# Shaping a minibinder against SMU_72

The target was the UPF0237 protein SMU_72 from Streptococcus mutans serotype c.

Target sequence: MKAIITVVGKDRTGIVAGVSTKIAELGLNIDDITQTVLDEYFTMMAVVSSQESQDFAQLRKEFEAFGETLNVKINIQSSAIFDAMHNL

Starting minibinder: SDNFPGTPEERFAYLIALLQALIDAFYRKLKEAGGDRERKERIVEQATDAIEAAADAGDDLEAFDRVLRRFEALN

Folding the sequences together gives this model.
């Protein structure tokens, strides 16, 4: 199971480290990460994976709350939304 | 609404491509705004709203594409 995390906001020290640590604390692996900074603005996209089932409503709430501590917006979207074949 | 071909993996890759296009549009708009701080603040708010709306669209990639196009058209 995979997901994509997006981060948007003003650049500041510790965003990548903080988000990466949170990903690991929630039991997710980072498969790919890209970031860009332009002027004072920051974006990041991270593809993450897990071998276990995840409560994505809870994950969204966790990342939203964590993003508030960093003054960035963090969203997560799951590959499972496309995974009708796995429910067979 | 349409039958969207592809495996779950292909659909997820397309979702990533749409998110990347949104991020690219965000940076293009920031560059065009130059020194206009109020416009840049609007662009950031519009981008974060668009990403949230796209996440709320779930598996509806056509709805996501509409969100991206609307964001691209905003001033």
């Amino acid at each position: 199971m995979k997901a994509i995390i997006t981060v948007v906001g003003k650049d500041r020290t510790g965003i990548v480290a903080g988000v990466s640590t949170k990903i690991a604390e929630l039991g997710l692996n980072i498969d790919d990460i890209t970031q860009t900074v332009l002027d004072e603005y920051f974006t990041m996209m991270a593809v993450v994976s897990s071998q276990e089932s995840q409560d994505f409503a809870q994950l969204r709430k966790e990342f939203e709350a964590f993003g508030e501590t960093l003054n960035v917006k963090i969203n997560i979207q799951s590959s499972a939304i496309f995974d009708a074949m796995h429910n067979l | 609404s349409d039958n969207f071909p592809g495996t779950p993996e292909e659909r997820f890759a397309y979702l990533i491509a749409l998110l990347q296009a949104l991020i690219d549009a965000f940076y293009r708009k920031l560059k065009e705004a130059g020194g206009d701080r109020e416009r840049k603040e609007r662009i950031v708010e519009q981008a974060t709203d668009a990403i949230e709306a796209a996440a709320d669209a779930g598996d509806d990639l056509e709805a996501f594409d509409r969100v991206l196009r609307r964001f691209e058209a905003l001033n």

All structures and outcomes here were computed rather than measured, so they are plausible but unconfirmed predictions.

## The first helix and the target's strands

The first design, I23S/Y27L, scored below the starting minibinder. In the binder's first helix, I23 had rested against target T43 and M45, while Y27 had touched target T36, L38 and T43 and hydrogen-bonded to both threonines. Serine made its own hydrogen bond to T43 but gave up the packing, and leucine kept only the contacts with T36 and L38. Either loss could have mattered, and the start remained the working design.

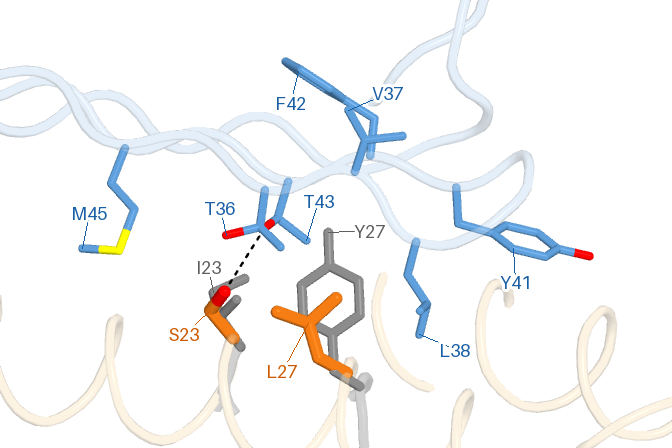
Binder Y27L and I23S beside target T36, L38, T43 and M45, with old side chains gray, new ones orange and target residues blue. Here and below, any dashes link polar atoms that lie close in one sampled model; the text goes by what most predictions agree on, which may be fewer bonds.

## Around the target's C-terminal stretch

P8Y/I51T left predicted binding about unchanged. Binder P8 had touched target F82 and D83, whereas tyrosine spread across K2, S79, I81, F82 and M85. In the second helix, binder T51 exchanged isoleucine's packing against target V8 and N75 for a hydrogen bond to N75. Gains and losses may have balanced, and neither substitution was kept.

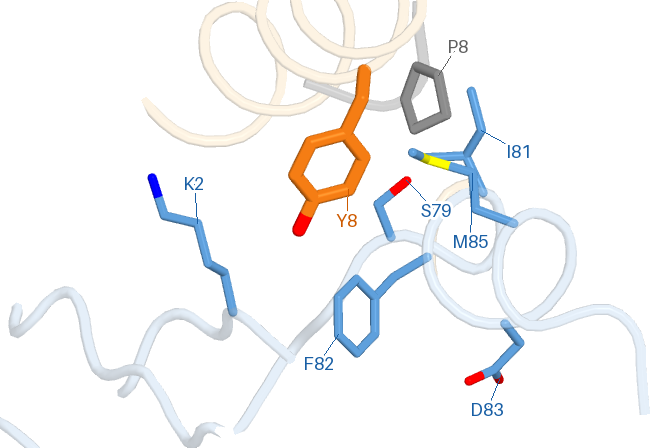
Binder P8Y among target K2, S79, I81, F82, D83 and M85.

With R11Q/D59S, predicted binding was reduced. Binder R11 had leaned on target F82, and glutamine met I81 instead. The binder's loop residue D59 had contacted both, while serine only grazed target A80. Binder L15 also traded target Q77 for S78. No single cause stood out, and the pair was dropped.

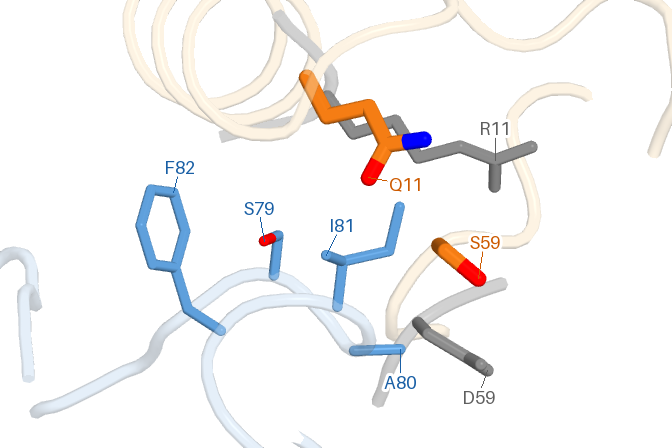
Binder D59S and R11Q near target S79, A80, I81 and F82.

P8V/G58W scored far below the working design and was discarded. Binder V8 kept proline's contact with target F82 and reached H86 instead of D83. Binder W58 pressed against target I81 and F82, where glycine had only brushed I81. Meanwhile, binder F12 and L15 both lost F82, and L15 lost target Q77, suggesting that the new side chains disturbed existing packing.

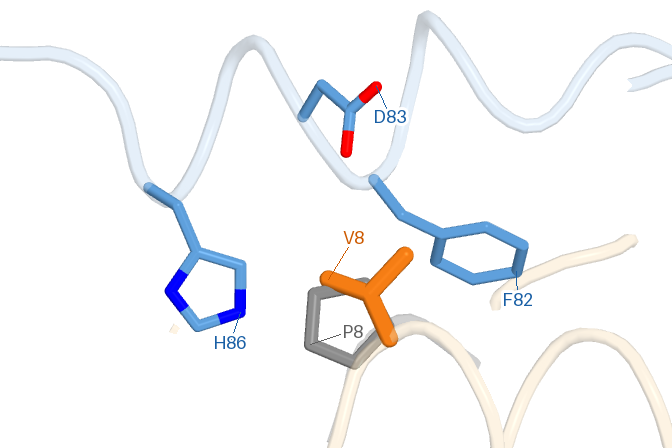
Binder P8V with target F82, D83 and H86.

F12P/T48I was expected to reduce affinity sharply. Binder F12 had spanned target K2, A3, I4, S79 and F82, but proline reached only I81 and F82. Binder I48 retained threonine's contact with target K73 and lost V8. Proline both removed a broad aromatic surface and put a poor helix former inside a helix, making it the likelier culprit, though it was not tested alone. The working design stayed as it was.

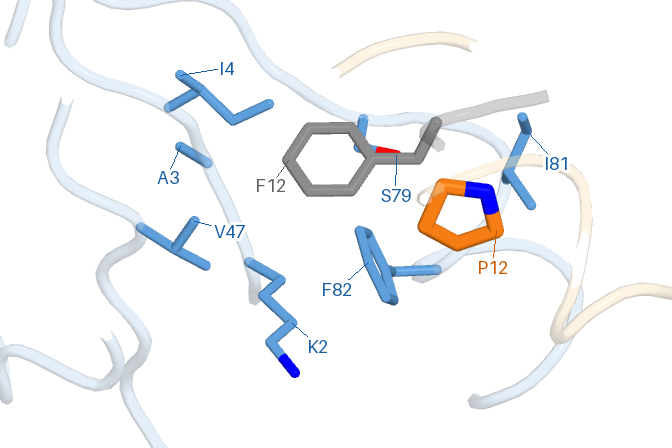
Binder F12P with target K2, A3, I4, V47, S79, I81 and F82.

Predicted binding improved with V44L/D59S, which became the working design. In the binder's second helix, V44 had touched only target Y41, and the longer leucine reached G9 as well. Nearby, binder E41 gained a salt bridge to target K10 and a hydrogen bond to target Y41. Binder S59 lay against target A80 and I81 rather than I81 and F82. Since D59S had also appeared in a lower-scoring design, a fuller fit around L44 seemed the more plausible explanation, though an unproven one.

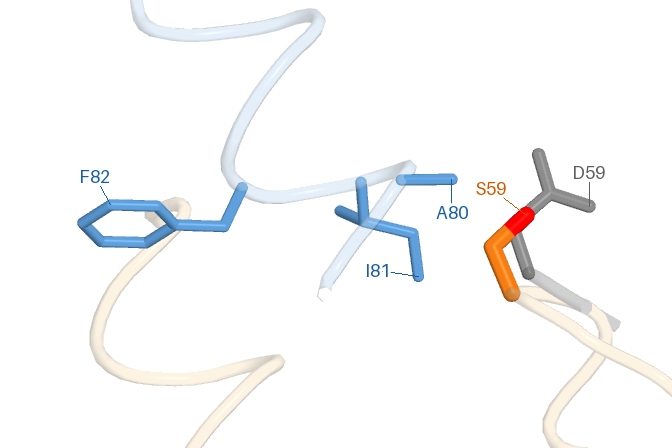
Binder D59S beside target A80, I81 and F82.

## The strands around target Y41 and T43

Q20M/Y27T/E41W greatly reduced predicted binding and was not kept. Binder M20 sat more firmly on target M45 than glutamine had, but binder T27 hardly reached target L38 and lost tyrosine's packing and hydrogen bonds with T36 and T43. Binder W41 lay against target K10 without glutamate's salt bridge or its hydrogen bond to target Y41. The salt bridges from binder E52 and D56 to target K73 and R60 also disappeared, so the cost may have been spread over both helices.

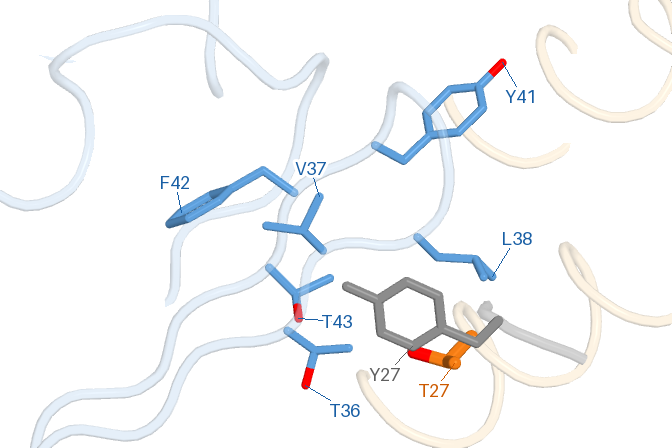
Binder Y27T facing target T36, V37, L38, Y41, F42 and T43.

Y27Q/T48F scored about level with the working design and was set aside. Binder Q27 lost tyrosine's hold on target T36 but preserved contact with L38 and a hydrogen bond to T43. Binder F48 reached target V8 and G9 in addition to K73, which threonine already touched. Glutamine may have been an adequate stand-in, or the added ring may have offset a loss.

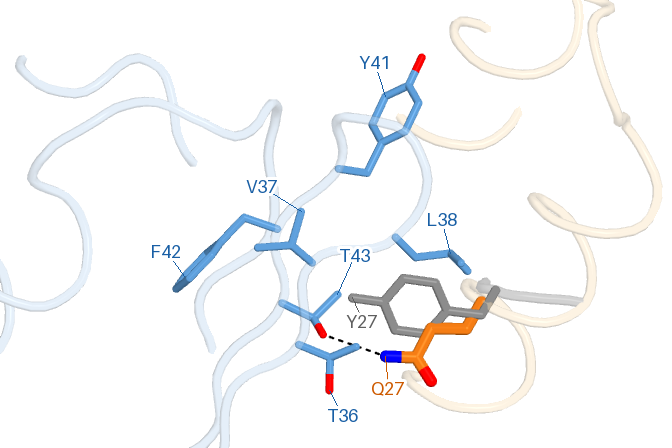
Binder Y27Q facing target T36, L38, Y41 and T43.

L30M/E52W made little difference to predicted binding, and neither substitution was carried forward. Binder M30 kept leucine's contact with target Y41 but not L38. Binder E52 had formed a salt bridge with target K73 while sitting near the negatively charged target E64, and tryptophan simply rested against E64. Removing an attraction and a repulsion together may have evened out.

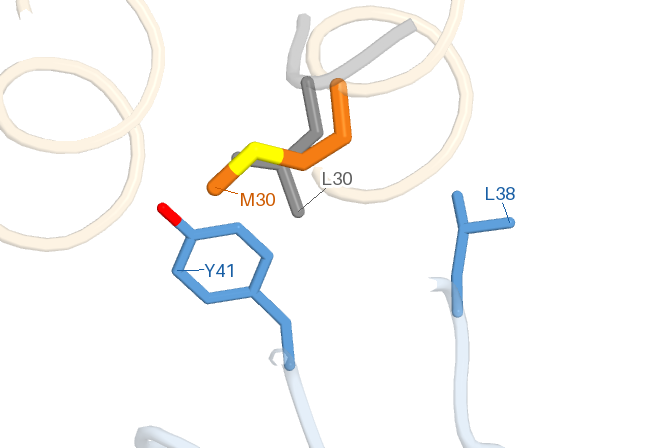
Binder L30M next to target L38 and Y41.

Predicted binding fell steeply with P8Q/F26L/K40E, so the working design stood. Binder F26 had covered target V8, Y41 and T43, whereas leucine only skimmed V8 and T43. Binder K40 had paired with target D39, and glutamate put a negative charge beside that aspartate, although it hydrogen-bonded to target Y41. Binder Q8 touched target I81 in place of F82. Lost aromatic packing and charge repulsion were both credible causes, but their shares could not be separated.

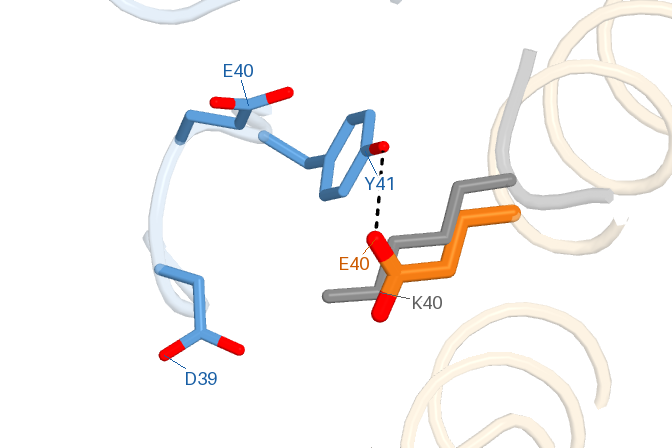
Binder K40E near target D39, E40 and Y41.

## The rim and the sheet around target V8

R11Y/R37S left predicted affinity essentially where it was. Binder R11 by now only grazed target I81, and tyrosine settled against S79 and A80. Binder R37 had no lasting partner, and serine made just a glancing contact with target Y41. Neither arginine appeared to be contributing much, and the substitutions were not retained.

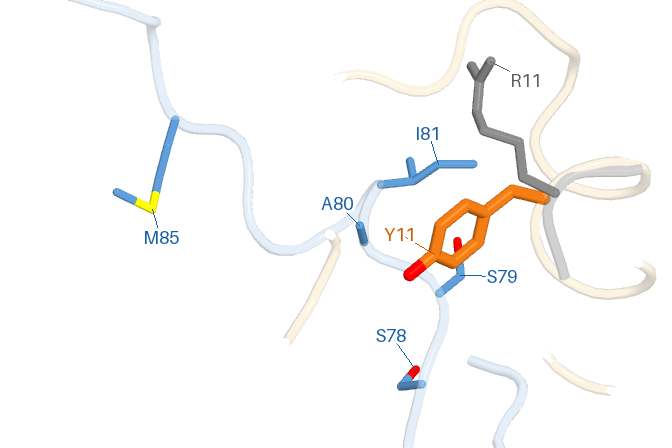
Binder R11Y alongside target S78, S79, A80, I81 and M85.

D2N/I51F scored above the working design and replaced it. Binder position 2 made no stable contact as either aspartate or asparagine. Binder I51 had touched target V8 and N75, while phenylalanine lay across T6 and V8. Around it, binder L19 gained target T6 and Q77, and binder A55 picked up target N75. The contacts pointed to the ring fitting well over the sheet's short side chains, though an indirect effect of D2N could not be excluded.

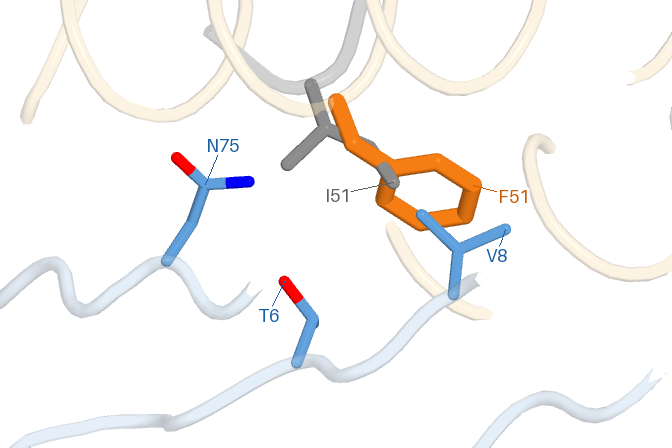
Binder I51F over target T6, V8 and N75.

F26A/A54N was expected to reduce affinity by a wide margin and was dropped. Binder A26 had no lasting contact where phenylalanine had met target V8, Y41 and T43, and neighboring binder Y27 lost its hydrogen bond to the target T36 backbone. Binder N54 kept a backbone hydrogen bond to target Q77 and added one through its side chain. That polar gain apparently could not replace the ring, a reading consistent with the earlier design containing F26L.

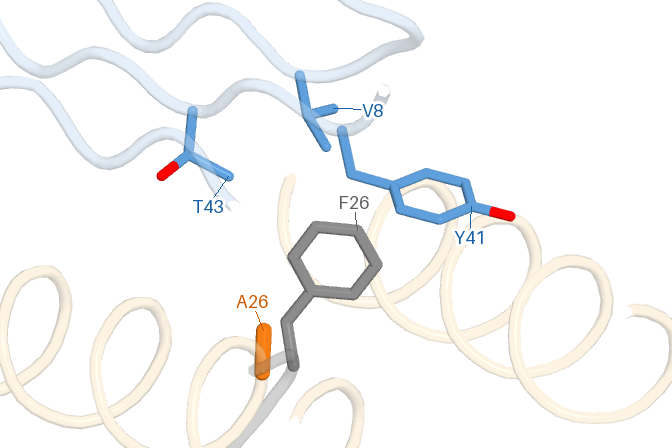
Binder F26A opposite target V8, Y41 and T43.

## Along the binder's first and second helices

Predicted binding held roughly steady with L30M/T48V/D56W, which was not adopted. Binder M30 again kept target Y41 and let go of L38, and binder V48 touched target K73 as threonine had. Binder W56 lay against target R60, replacing aspartate's salt bridge. Aromatic rings can pair favorably with arginine, which may explain why the exchange was tolerated.

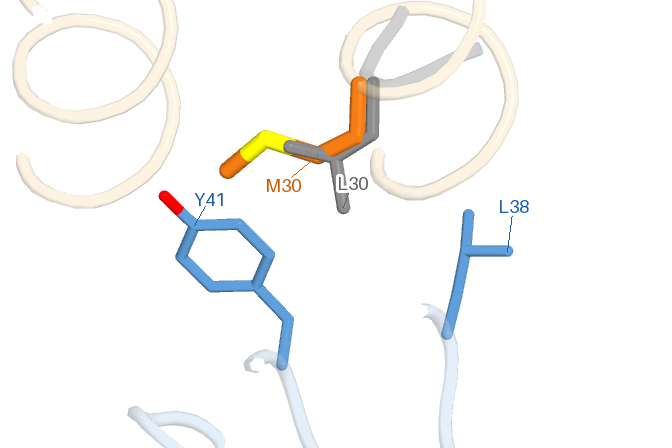
Binder L30M with target L38 and Y41.

P8Y/L19E scored on a par with the working design, which stayed in place. Binder Y8 hydrogen-bonded to target S79 and contacted F82 and D83, where proline had only brushed F82. Binder E19 kept leucine's contacts with target I4, T6 and M45 but lost Q77. A charge on such a largely nonpolar patch is usually costly. The tyrosine may have compensated, but the contacts did not settle the question.

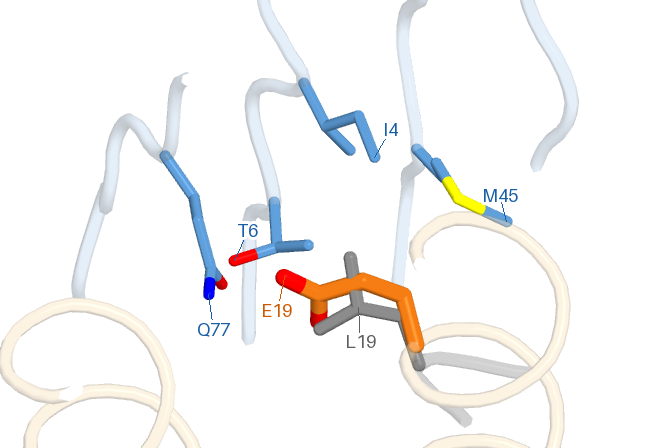
Binder L19E among target I4, T6, M45 and Q77.

Y27F/K31R/S59P was expected to enhance affinity, and it became the working design. Without tyrosine's hydroxyl, binder F27 lost the hydrogen bonds to target T36 and T43, yet it kept its packing and extended it to V37, Y41 and F42. Binder R31 touched target L38 more lightly than lysine had. Binder P59 skimmed target S78 through I81, where serine had lacked a steady partner. A closer fit of the ring may have outweighed the lost hydrogen bonds, although proline could also have helped by stiffening the loop.

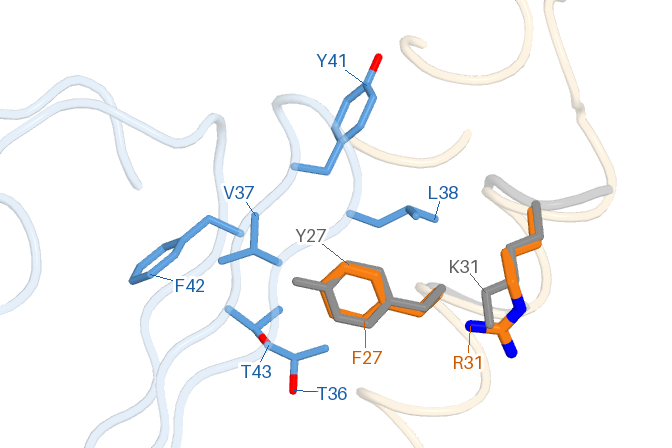
Binder Y27F and K31R beside target T36, V37, L38, Y41, F42 and T43.

## The whole interface

That design was the best overall and scored far above the start, from which it differed by D2N/Y27F/K31R/V44L/I51F/D59P. Its interface was predicted with confidence.

Final minibinder: SNNFPGTPEERFAYLIALLQALIDAFFRKLREAGGDRERKERILEQATDAFEAAADAGPDLEAFDRVLRRFEALN

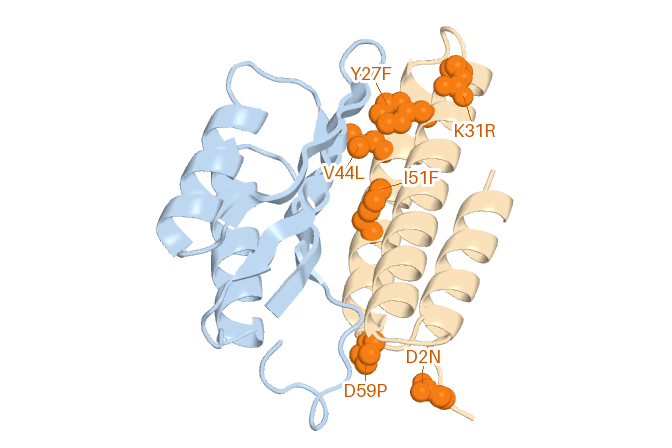
The final complex, with the target pale blue, the binder pale orange and side chains that differ from the start as orange spheres.

The predictions favored a broad hydrophobic face laid across the target's strands. On the binder, that meant aromatic rings at F12 (over target K2, A3, I4 and V47), F26 (V8, Y41 and T43), F27 (T36 to L38 and Y41 to T43) and F51 (T6 and V8). Binder L15, I16, L19 and I23 filled in between them, and L44 reached target G9, K10 and Y41. Because substitutions always came in groups, each position's role remained an inference.

Around that face, the favored design paired binder K40 with target D39, E41 with target K10, E52 with target K73 and D56 with target R60. The last two binder positions each accepted tryptophan with little predicted change, and designs altering binder positions 30 and 37 also scored about level.

The predictions argued against proline at binder position 12, smaller side chains at 26, leucine or threonine at 27 and a negative charge at 40. Serine at 23, valine or glutamine at 8 and tryptophan at 41 or 58 also appeared only in lower-scoring designs. Extra contacts with the target's C-terminal stretch brought no dependable benefit, whereas the higher-scoring designs kept the existing aromatic contacts and fitted nonpolar side chains closely to the sheet.